# Designing an antibody Fv against a TIGR02391 family protein

The target was a TIGR02391 family protein from Actinomycetes, possibly a single domain of it. The binder was an antibody Fv made of VH and VL chains.

Target sequence: MVQGVGKIDPIANWASITDPKPVVEPDNVLGACDQILGRLEAMVAKAEAEAISLVGVEGMHPVVWGAAGRLWRDGHFRHAVAAAAESLVAALKARTGRNDVAETALWQEVFSERAPAPGKPRLRWPGPSNDREVKTMNDGLRQFAPGVQMTIRNSAAHGTAELEEQAALERLAALSLLASWVDDCELAMAPPADGVSP

Starting Fv: VH: EVQLQQSGPELVQPGASVKISCKTSGYFPNDPNVHWVKQSHGKSLEWIGGIKGFFGTTSYKQSFKDKATLTVDKSSSTAYMELNSLTSEDSAVYYCATFRGLYWGQGTLVTVSA VL: DILLTQSPAILSVSPGERVSFSCRASQSVGSNLHWFQQRINGSPRLLIEYASNLVSGIPSRFSGSGSGTDFTLTINSVESEDIADYYCQQRRSNPITFGSGTKLEIK

The site combined a helical face, including V63, A91 and R95, with an acidic stretch from D183 to E186 and a loop region from P126 to V134. VH covered the first two and reached P126, while VL lay along the loop. Numbering is sequential along each chain, and residues without a VH or VL label belong to the target.

All structures and binding outcomes here were computed, not measured. Each step was built on the reference, the best design up to that point, and compared with it.

## VL S31R

VL S31R, in CDR-L1, was expected to help binding and became the reference. The serine had hydrogen-bonded to D131. Arginine formed a salt bridge there, packed along D131 to E133 and made a backbone hydrogen bond to E133. A long, positive side chain probably suited these acids well enough to offset the nearby positive R132 and the loss of the salt bridge between VL R92 and E133.

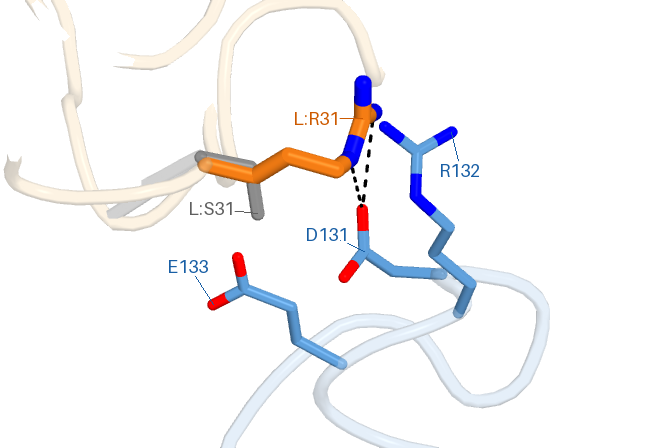
VL S31R beside D131, R132 and E133, with the old side chain gray, the new one orange and target residues blue. Dashes in these pictures mark polar contacts in a single prediction; some don't hold up in repeat predictions, and the text doesn't count them.

## VL R31E

Reversing that charge with VL R31E was expected to hurt badly, so arginine stayed. The variant could not be placed on the target with confidence. Glutamate could not reproduce the salt bridge to D131 and was probably repelled by D131 and E133.

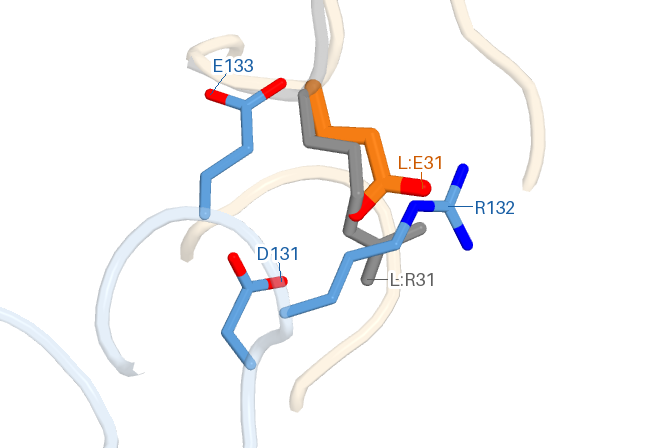
VL R31E laid onto the earlier pose, near D131, R132 and E133.

## VH R100H

VH R100H, in CDR-H3, was also expected to hurt severely and was dropped. Arginine had rested against P126 and G127 and formed a salt bridge with E186. Histidine still touched P126 and hydrogen-bonded to E186, but lost G127. Being shorter and mostly uncharged, it seemed a poor substitute for a full ion pair.

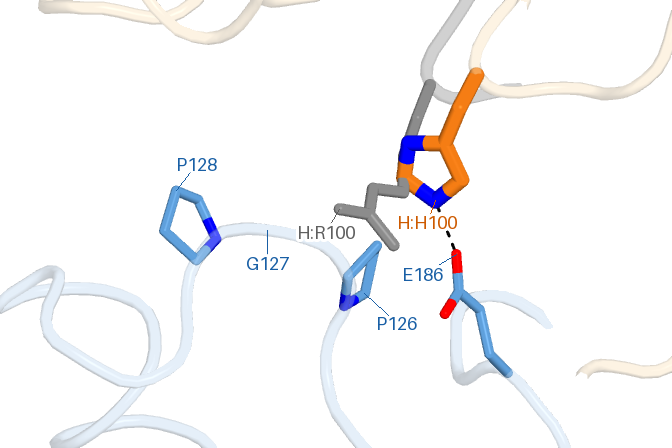
VH R100H with P126, G127, P128 and E186.

## VH V34M and VL N53H

Together, VH V34M and VL N53H were expected to help, and both entered the reference. VH position 34, in CDR-H1, made no lasting target contact with either side chain. In CDR-L2, VL N53 had packed on P128 and hydrogen-bonded to D131. Histidine kept these contacts and added packing against N130 and D131 and a hydrogen bond to N130. Elsewhere, VH F54 left A94 and picked up L92, L123 and V182.

The histidine's broader fit was a plausible explanation, but an indirect effect of methionine could not be excluded.

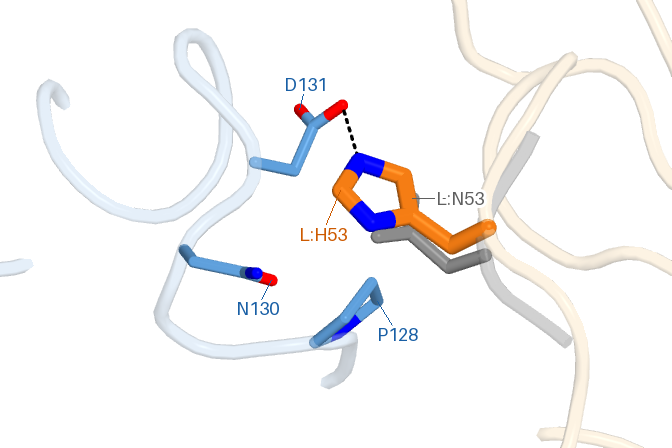
VL N53H against P128, N130 and D131.

## VH N33W and VH R100N

Pairing VH N33W with VH R100N was expected to hurt greatly, and neither was kept. VH N33, in CDR-H1, had hydrogen-bonded to the C185 backbone, whereas tryptophan only grazed D184. Asparagine at VH position 100 gave up the P126 and G127 packing and the salt bridge, scarcely reaching E186. The pose shifted too. Losing the arginine fitted the histidine result, though the bulky tryptophan may have shared the blame.

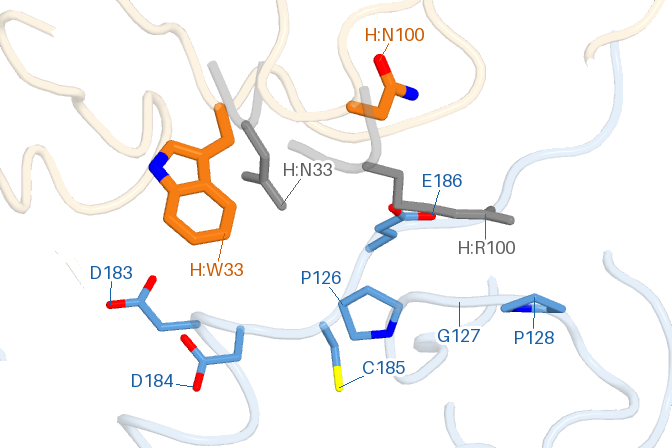
VH N33W and VH R100N beside P126 to P128 and D183 to E186.

## VH D31L and VL H53T

VH D31L with VL H53T was expected to make little difference, and the reference stood. In CDR-H1, leucine lost the aspartate's salt bridge to R95 and its contacts with L187. Threonine at VL position 53 kept only the P128 packing. Meanwhile, VH P29 reached M189 and VH N33 hydrogen-bonded to the D183 backbone. These gains may have compensated, or the lost polar contacts may have been worth little, which cast doubt on the histidine's role in the earlier gain.

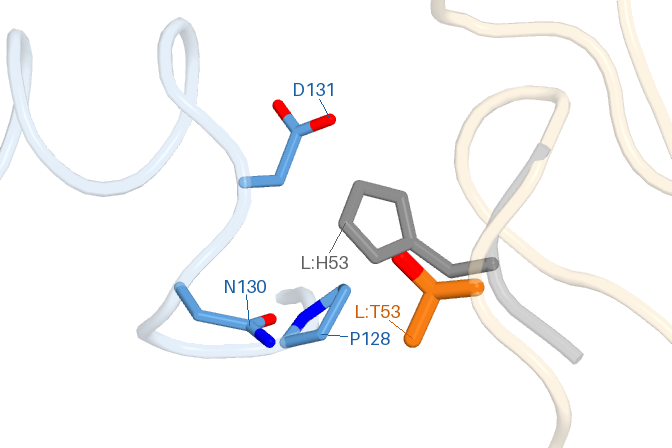
VL H53T near P128, N130 and D131.

## VL Y50F

On its own, VL Y50F in CDR-L2 was expected neither to help nor to hurt, and was not adopted. Removing the hydroxyl cost a hydrogen bond to the P126 backbone, but the ring still lay against G127, P128, D131 and V134. That packing appeared to matter more than the hydrogen bond.

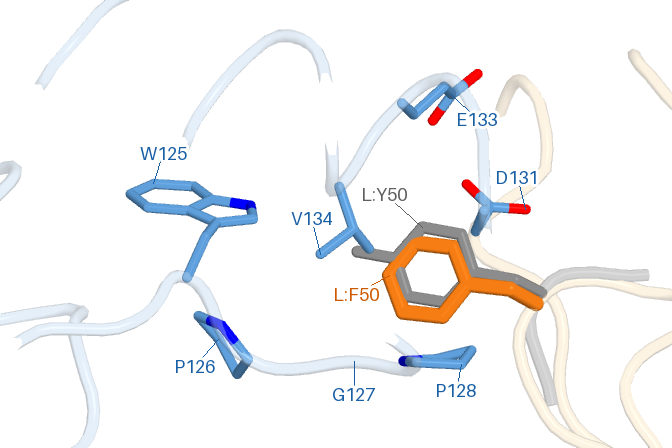
VL Y50F beside W125 to P128, D131, E133 and V134.

## VH F55E and VH T57D

The CDR-H2 changes VH F55E and VH T57D were expected to hurt heavily and were discarded. VH F55 had occupied a largely nonpolar patch formed by H61, V63, L88, A91, A179 and V182, also contacting D183. VH T57 had packed on P62 and hydrogen-bonded to D183. No reliable pose emerged for the variant. Burying a charge and placing acids beside D183 were both likely costs, but the step did not separate the changes.

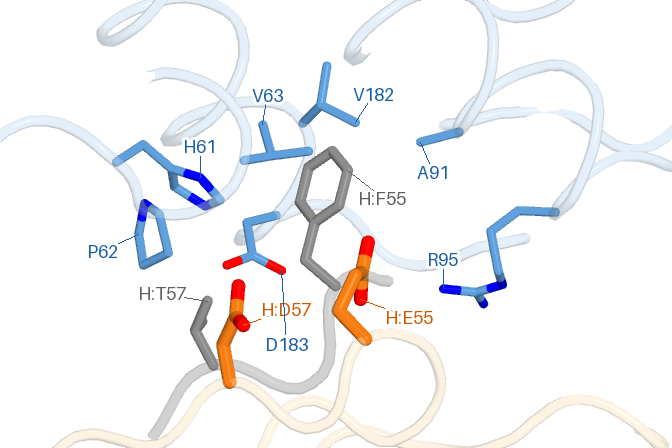
VH F55E and VH T57D laid onto the earlier pose, near H61 to V63, A91, R95, V182 and D183.

## VH F55P and VL H53N

Combining VH F55P with VL H53N was expected to hurt sharply, leaving the reference as it was. Again the binding pose was uncertain. Proline would remove the large ring from the nonpolar patch, could bend CDR-H2, and might disrupt the backbone hydrogen bond to D183. Since asparagine at VL position 53 had been tolerated in earlier designs, proline was the likelier cause, though it was not tested alone.

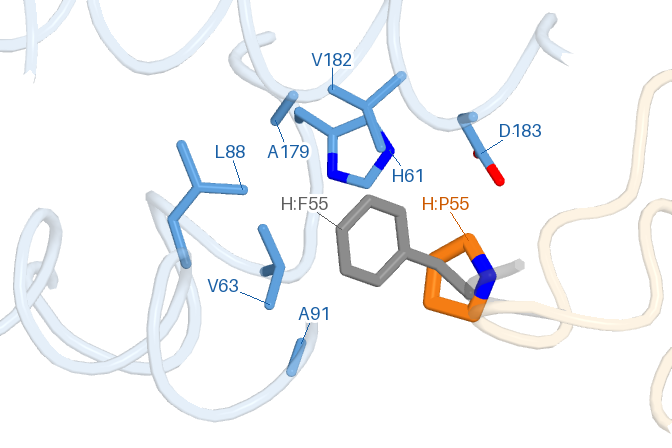
VH F55P laid onto the earlier pose, among H61, V63, L88, A91, A179, V182 and D183.

## VH N30E

Binding was expected to stay about the same with VH N30E, which was not carried forward. This CDR-H1 asparagine had made a backbone hydrogen bond to R95, while glutamate merely brushed M189. The small effect suggested a peripheral position.

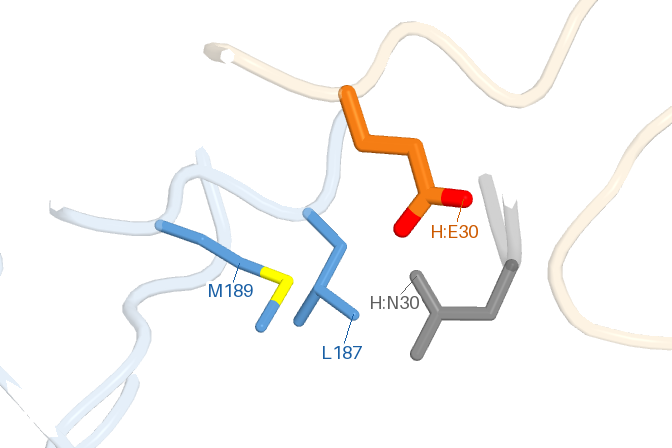
VH N30E near L187 and M189, with the old binder laid onto the new pose.

## VH F55L and VL Y50F

VH F55L together with VL Y50F was expected to have little effect, so the reference was retained. Leucine kept H61, V63 and D183 but lost the rest of the patch and the backbone hydrogen bond. VL F50 again kept its packing without the bond to P126. Compared with the glutamate and proline variants, this suggested that a smaller nonpolar side chain could serve at VH position 55 if it left the loop's shape intact.

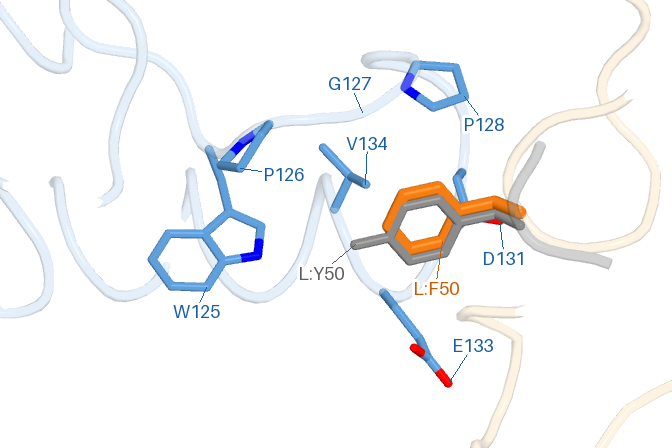
VL Y50F with W125 to P128, D131, E133 and V134.

## VH F28P

VH F28P was expected to help and gave a new reference. Neither side chain at this CDR-H1 position touched the target consistently. Elsewhere, VH N33 hydrogen-bonded to the D183 backbone and VH K52 packed on D184, while VH D31 lost its salt bridge and VH F54 traded A91 and L92 for A94. The contacts did not clearly explain the gain. Proline may have steadied the loop.

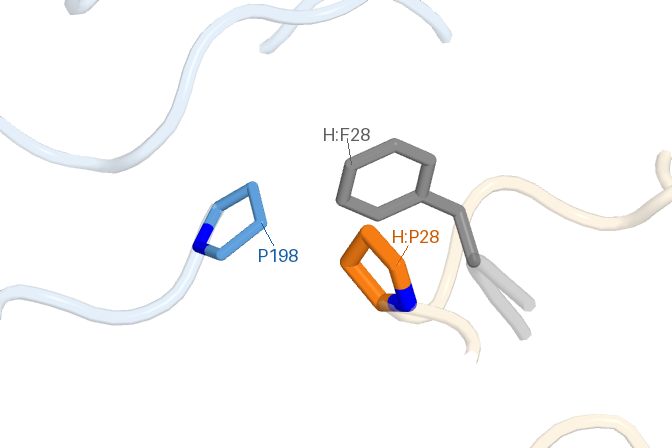
VH F28P and the target's P198, with the old binder laid onto the new pose.

## VL G30D

In CDR-L1, VL G30D was expected to hurt and was set aside. Glycine had only just reached E133, and aspartate made no lasting contact. The pose moved, with VH K52 and VH R100 losing packing on D184 and E186, respectively. An acid near E133, or the loss of glycine's flexibility, may have displaced the Fv.

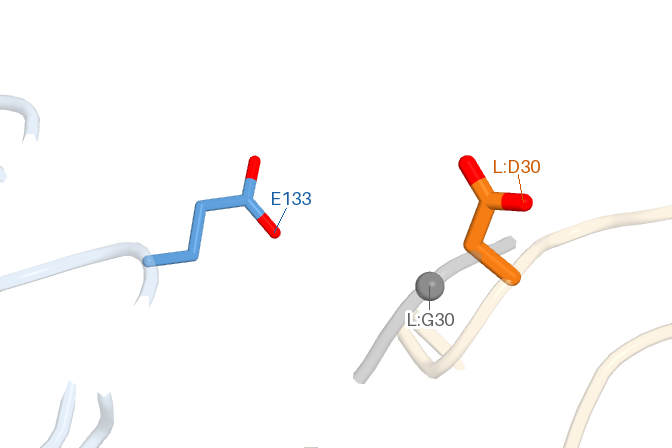
VL G30D near E133.

## VH N33V and VL R31E

VH N33V with VL R31E was expected to hurt a great deal, and both were rejected. Valine could not make the asparagine's hydrogen bond to the D183 backbone. In a shifted pose, VL E31 formed a salt bridge with K7 but sat close to the negative D131. VL R31E had already been very damaging alone, so the valine's share remained unclear.

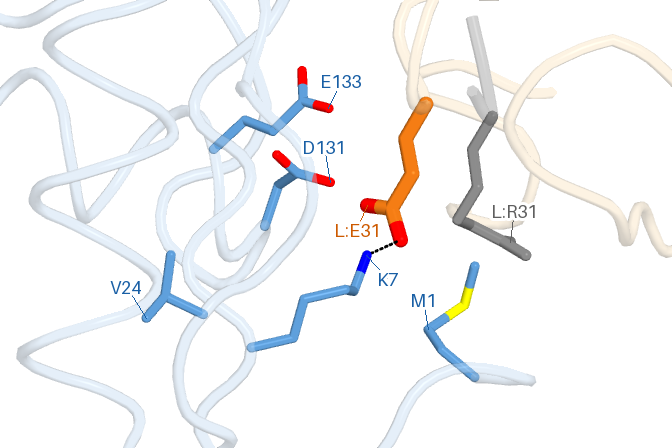
VL R31E with M1, K7, V24, D131 and E133.

## VH K52L

VH K52L, in CDR-H2, was expected to hurt severely, and lysine was kept. It had packed against D183 and D184 and formed a salt bridge with D184. With leucine, no dependable pose was found, probably because a nonpolar side chain left these acids without their positive partner.

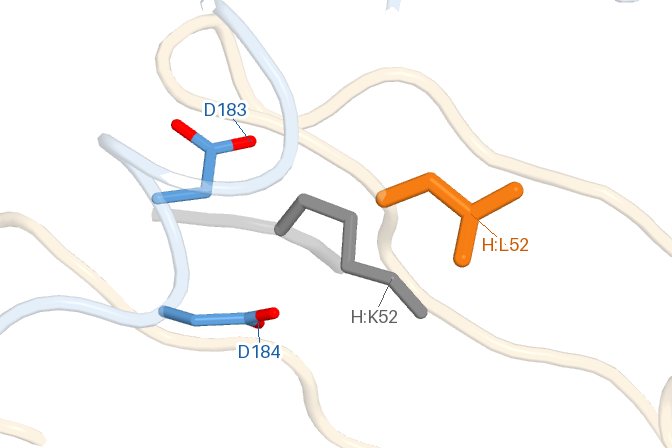
VH K52L beside D183 and D184.

## The final design and what the target favored

The best design carried VH F28P, VH V34M, VL S31R and VL N53H. It was predicted to bind far better than the start, with a confidently modelled interface.

Final Fv: VH: EVQLQQSGPELVQPGASVKISCKTSGYPPNDPNMHWVKQSHGKSLEWIGGIKGFFGTTSYKQSFKDKATLTVDKSSSTAYMELNSLTSEDSAVYYCATFRGLYWGQGTLVTVSA VL: DILLTQSPAILSVSPGERVSFSCRASQSVGRNLHWFQQRINGSPRLLIEYASHLVSGIPSRFSGSGSGTDFTLTINSVESEDIADYYCQQRRSNPITFGSGTKLEIK

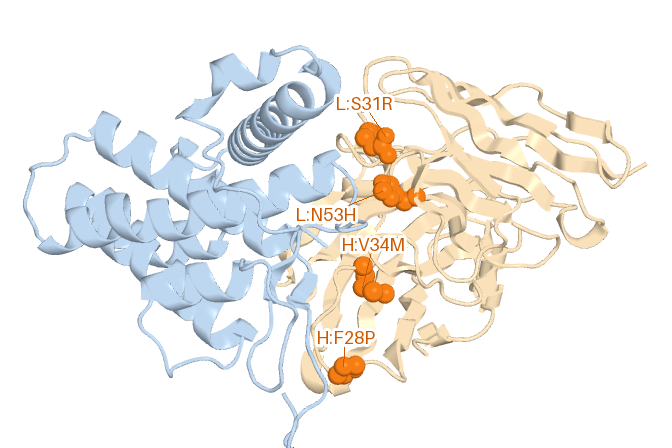
The final complex, with the target pale blue, the binder pale orange and side chains that differ from the start shown as orange spheres.

The predictions favored long, positive side chains facing the target's acids: VH K52 at D184, VH R100 at E186 and VL R31 at D131. They also favored nonpolar packing, with phenylalanine or leucine at VH position 55 against H61 and V63, and an aromatic ring at VL position 50 against the P128 loop.

VH N33 and VH T57 supplied hydrogen bonds to D183, though neither was changed alone. VH positions 30 and 31 and VL position 53 appeared more tolerant, and proline at VH position 28 was favored without steady target contact.

The predictions argued against removing the key positive charges, placing acids at VL positions 30 or 31, and, from paired changes only, adding acids or proline to CDR-H2 at the nonpolar patch.